Side-chain replacements in a minibinder against superoxide dismutase

The target was superoxide dismutase from Pelovirga terrestris.

Target sequence: METAKMYQLPKLKYDYDAPAPVISEDLLRLHHDKRHAAYVNGANTILQMMNKSREDQADVDTRATFQELSFHIGGHLLHSLLWEHQQTA

Starting binder sequence: SFKESTLDEAKSEFDLVESFLKTKNPSPKSKEYFEKARSNVDRLIEVAESDDESDEADDEALDLYLEIVLNLVLAIIEVNA

All structures and changes in binding described here were computed, not measured.

Round 1 made the binder replacements S12W+Y65T, which were predicted to weaken binding greatly. In helix 1, S12 had hydrogen-bonded to target H31 and R35; in helix 3, Y65 had rested against target F71 and bonded to the backbone of G75. The variant could not be placed reliably on the target. Tryptophan may have crowded a small polar site, or threonine may have fallen short of F71, but the effects could not be separated.

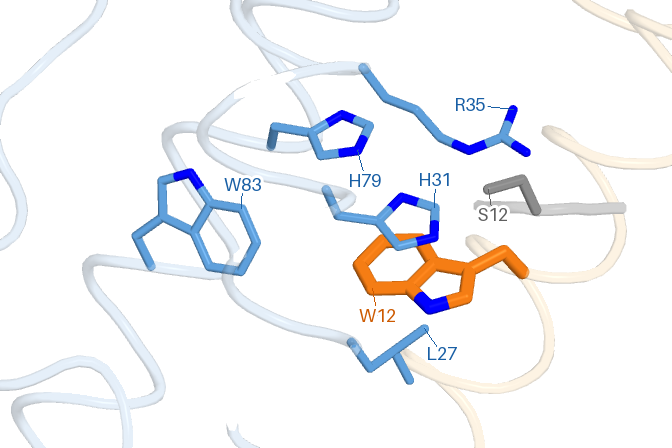
S12W near target L27, H31, R35, H79 and W83, with the old side chain gray, the new one orange and target residues blue. Each close-up shows one of several predicted models, with close polar atoms joined by dashes; the text follows the consensus of the predictions, so the two can differ.

In round 2, L16S scored far below the parent sequence, the best design so far and still the starting one. The helix 1 leucine had lain against target H31 and L82. With serine, no dependable binding arrangement emerged, suggesting that this spot needed more nonpolar surface than a short hydroxyl side chain offers.

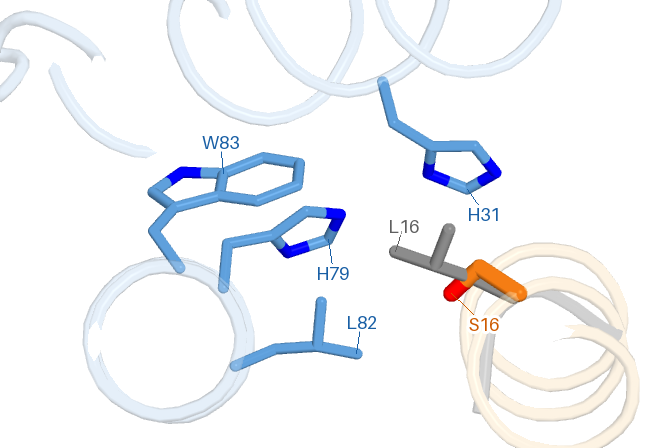
L16S laid onto the earlier design's pose, with target H31, H79, L82 and W83.

Round 3 tried K24Q, which was predicted to impair binding. From the loop after helix 1, lysine had hydrogen-bonded to the backbone of target Q86 and touched A89. Glutamine kept only the A89 contact. Being shorter and uncharged, it was probably a poorer partner for that backbone.

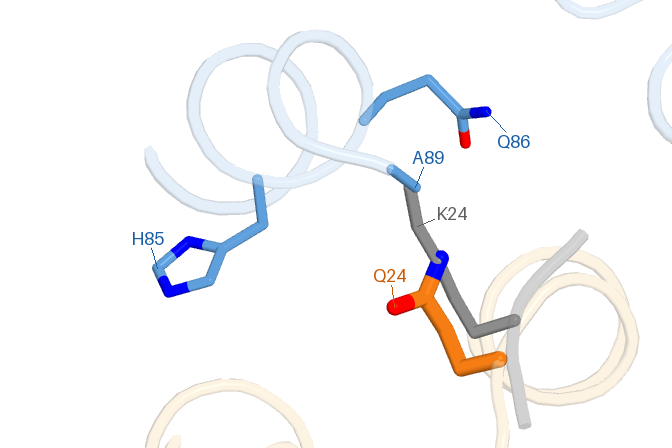
K24Q beside target H85, Q86 and A89.

Round 4, I76F, gave a much poorer predicted binder. The helix 3 isoleucine had fitted against target L82 and H85, whereas the variant's placement was too uncertain to assign contacts. Both side chains are hydrophobic, so the size or shape of the rigid ring was the likelier difficulty.

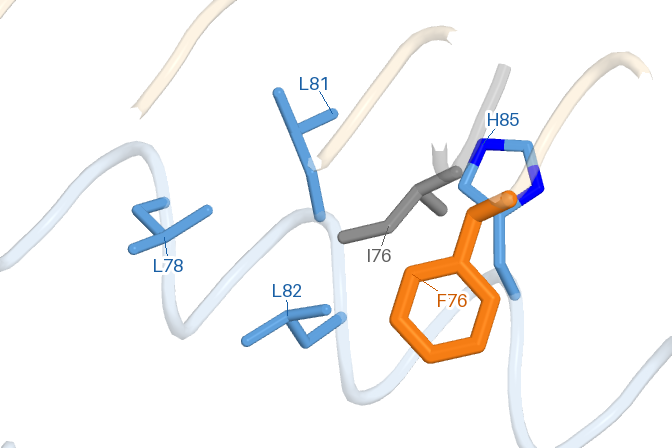
I76F with target L78, L81, L82 and H85.

The L66I variant of round 5 was predicted to bind worse. Either side chain touched target S70 from helix 3, but over in helix 1, binder F2, T6 and S12 lost their packing against target Q67, F71 and R35, respectively. Isoleucine branches closer to the backbone than leucine and may have shifted how the helices sat.

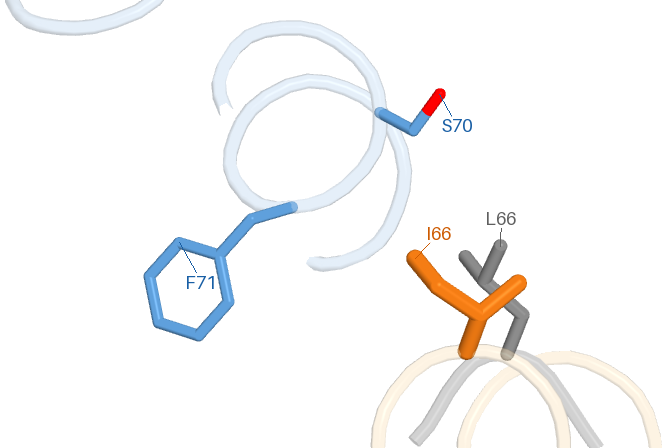
L66I next to target S70 and F71.

Round 6 combined S12T+K24A and scored far below the parent sequence. No trustworthy complex was obtained. Alanine could not reproduce the lysine's bond to the target Q86 backbone, and threonine added a methyl group where serine had met target H31 and R35. Either could have contributed.

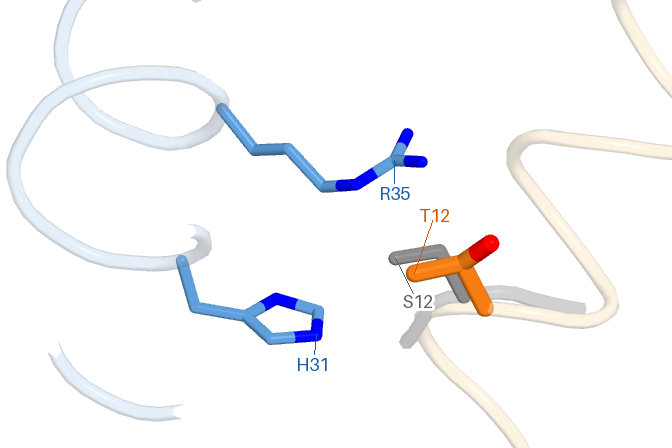
S12T with target H31 and R35.

In round 7, F20N was predicted to weaken binding. The helix 1 ring had covered target L82, H85 and Q86, while asparagine offered only a hydrogen bond to Q86. That bond, even with a new salt bridge from binder D55 to target R63, apparently did not repay the lost packing.

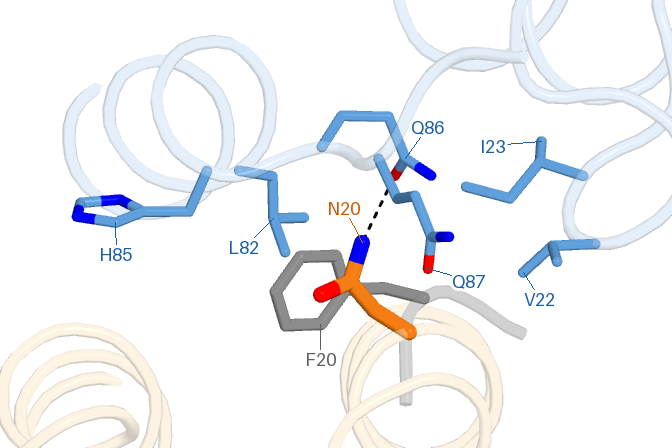
F20N among target V22, I23, L82, H85, Q86 and Q87.

Round 8 introduced L16F, which was predicted to improve binding. Phenylalanine retained the leucine's contacts with target H31 and L82 and also reached L27, H79 and W83. Taken with the serine result, this suggested a roomy, largely hydrophobic and aromatic pocket that leucine had only partly filled. The variant became the parent sequence.

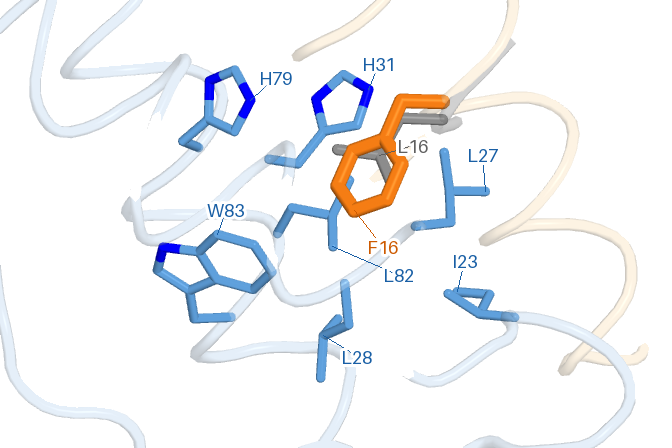
L16F among target I23, L27, L28, H31, H79, L82 and W83.

Round 9 paired E13I+Y65K and yielded a poorer predicted binder. At position 13 in helix 1, isoleucine lay against target Y39, L78 and H79 but lacked the glutamate's hydrogen bonds to Y39 and H79. Binder K65 still touched target F71 and formed a salt bridge with E68, giving up the tyrosine's bonds to the target backbone at F71 and G75. A new charge pair thus did not guarantee a gain, though neither replacement could be blamed alone.

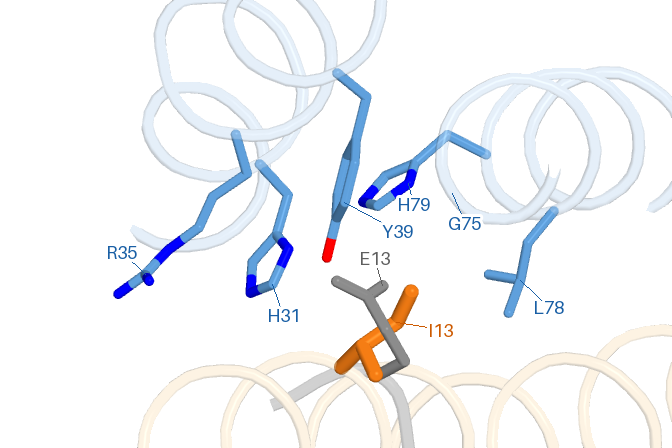
E13I with target H31, R35, Y39, G75, L78 and H79.

In round 10, E13H was predicted to strengthen binding. Histidine stayed against target Y39 and L78, although it too lacked the glutamate's hydrogen bonds in this model. Elsewhere, contacts shifted both ways: binder I76 reached target L78, for example, while binder L62 left target Q67. A mostly neutral yet polar ring may have suited this partly hydrophobic site better than a carboxylate. E13H joined L16F in the parent sequence.

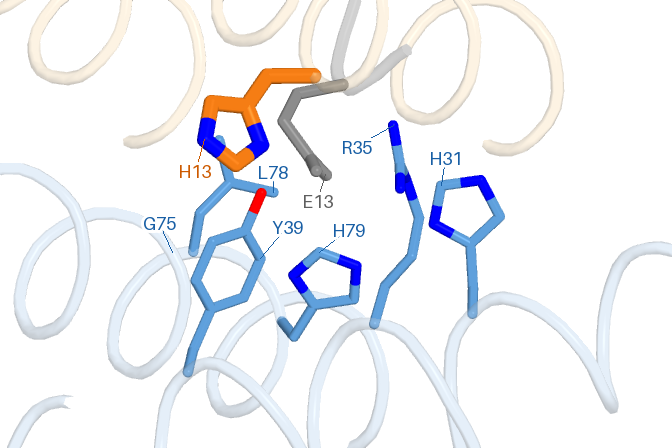
E13H with target H31, R35, Y39, G75, L78 and H79.

Round 11, F16T+T23R, was predicted to impair binding severely. Threonine at 16 only grazed target H31 and L82, vacating most of the pocket. Further along helix 1, arginine at 23 preserved contact with target V22 and I23 but lost the hydrogen bond to Q86. The emptied pocket was a plausible cause given the earlier results at 16, although T23R could have shared responsibility.

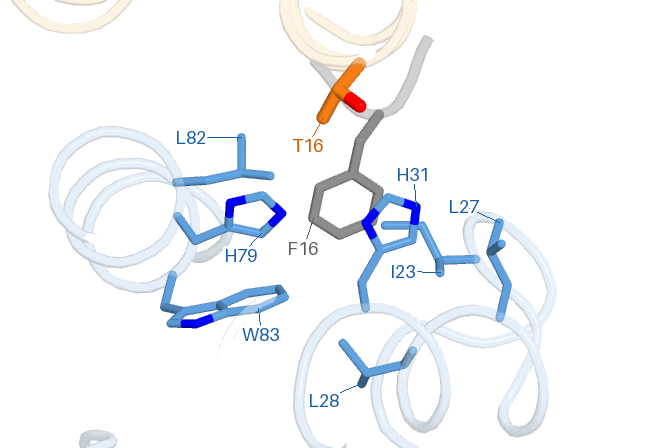
F16T among target I23, L27, L28, H31, H79, L82 and W83.

With V73Y, round 12 scored far below the parent sequence. The helix 3 valine had nestled among target L77, L78 and L81; tyrosine touched only L81, and binder N80 lost a hydrogen bond to target T88. A compact aliphatic group seemed to fit this leucine patch better than a long ring with a polar tip.

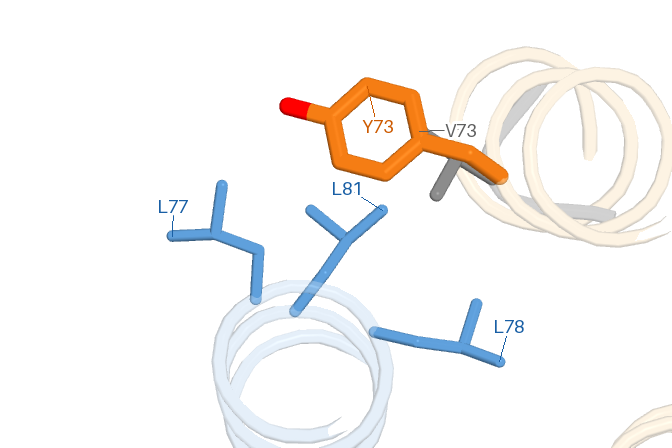
V73Y beside target L77, L78 and L81.

Round 13 tested F2W+K24I, a variant predicted to bind much worse. At the start of helix 1, tryptophan touched target Q67 and F71 just as phenylalanine had. Isoleucine at 24 met target V22, abandoning the lysine's bonds to the backbone of H85 and Q86, and binder F16 lost touch with target L27. The missing bonds echoed K24Q, but a cost from F2W could not be excluded.

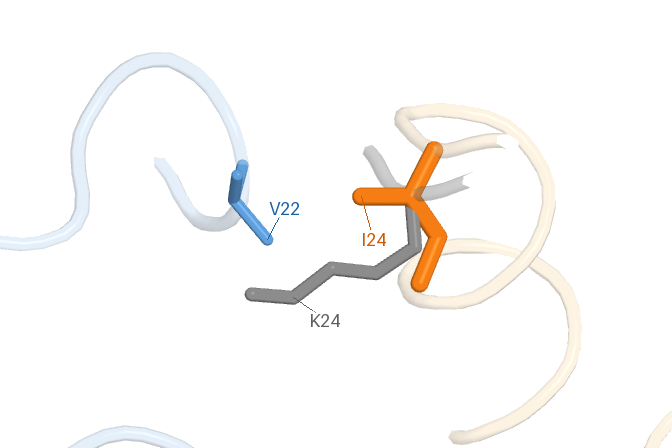
K24I near target V22, with the old binder laid onto the new pose.

In round 14, K22Y+L62V produced a far poorer predicted binder. In helix 1, K22 had only brushed target V22, and tyrosine found no lasting partner. In helix 3, valine settled against target Q67, which leucine had merely skimmed. These local changes did not explain so large a drop, though binder F16, S19 and T23 also lost interactions with target L27, I23 and Q86, respectively.

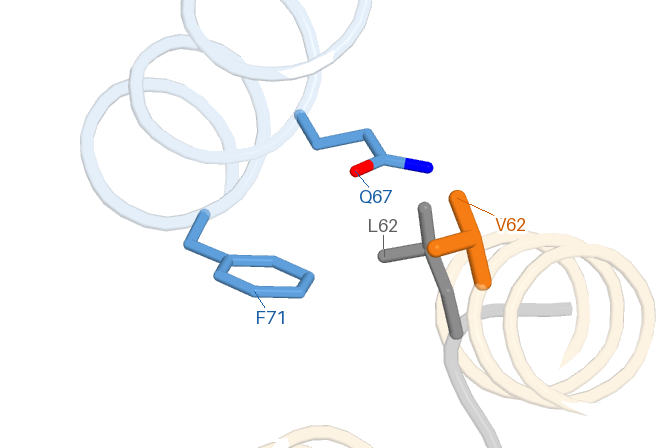
L62V with target Q67 and F71.

Round 15 made the replacement L72F, which was predicted to weaken binding. Both side chains leaned on target L78 from helix 3, and nothing changed elsewhere, so the contacts left this outcome unexplained.

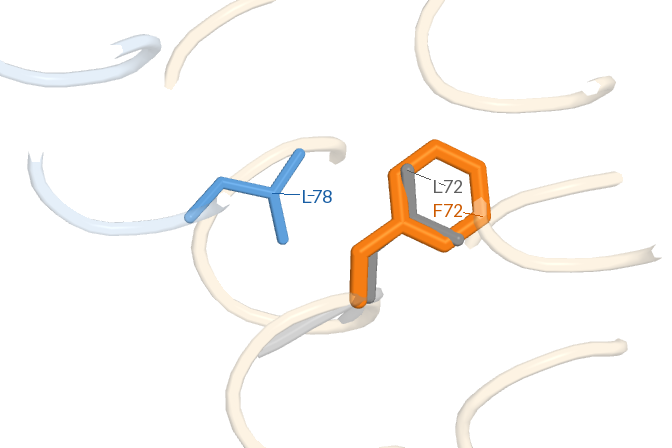
L72F beside target L78.

Round 16 brought E9H+D58S, which scored above the parent sequence. In helix 1, histidine kept the glutamate's hydrogen bond to target Y39 and added packing against Y39 and F71. Position 58 in helix 3 stayed peripheral, with aspartate just reaching target R63 and serine just reaching R63 and Q67. Binder L62 and L66 regained target Q67 and S70, while binder F2 and T6 lost target F71. A ring that could both bond and pack against aromatic neighbours was a reasonable explanation, but neither replacement was tried alone. Both were kept.

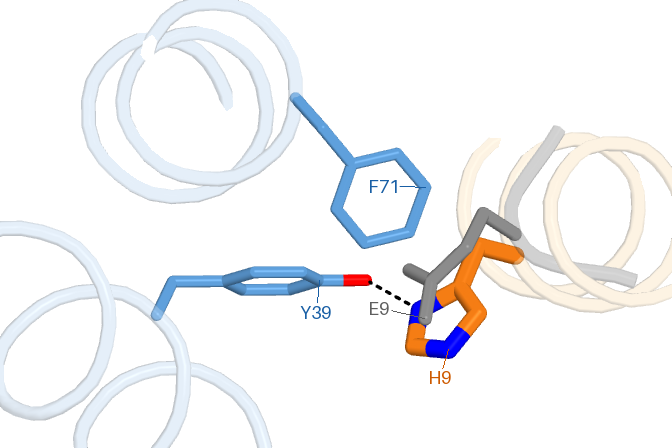
E9H with target Y39 and F71.

The best design overall carried E9H+E13H+L16F+D58S and was predicted to bind far better than the starting binder. Its interface was modelled with confidence, and in it binder H13 also hydrogen-bonded to target Y39.

Final binder sequence: SFKESTLDHAKSHFDFVESFLKTKNPSPKSKEYFEKARSNVDRLIEVAESDDESDEASDEALDLYLEIVLNLVLAIIEVNA

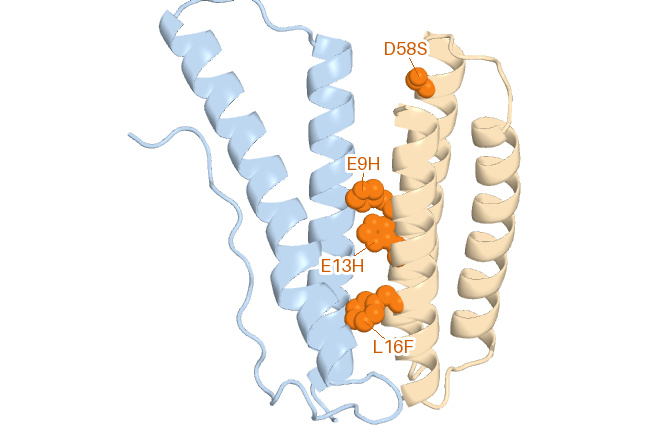
The whole final complex, with the target pale blue, the binder pale orange and side chains that differ from the start as orange spheres.

The predictions favored a binder that met this target with helices 1 and 3. On helix 1, they preferred phenylalanine at 16, filling the pocket of target L27, H31, H79, L82 and W83, and at 20, covering target L82, H85 and Q86. Smaller polar residues at either position were disfavored. Beside target Y39, histidine was preferred to glutamate at 13 and possibly at 9, where it came together with D58S. In the loop, lysine at 24, bonding to the target backbone, was worth keeping.

On helix 3, the predictions favored aliphatic side chains: leucine rather than isoleucine at 66 against target S70, and binder L72, V73 and I76 along target L78, L81, L82 and H85. The case for retaining binder S12, T23 and Y65, all hydrogen-bonding residues, was less certain because they were changed only in pairs. Aromatic bulk was best avoided at 72, 73 and 76, and was favored where it reached more of the target, as it did at 16.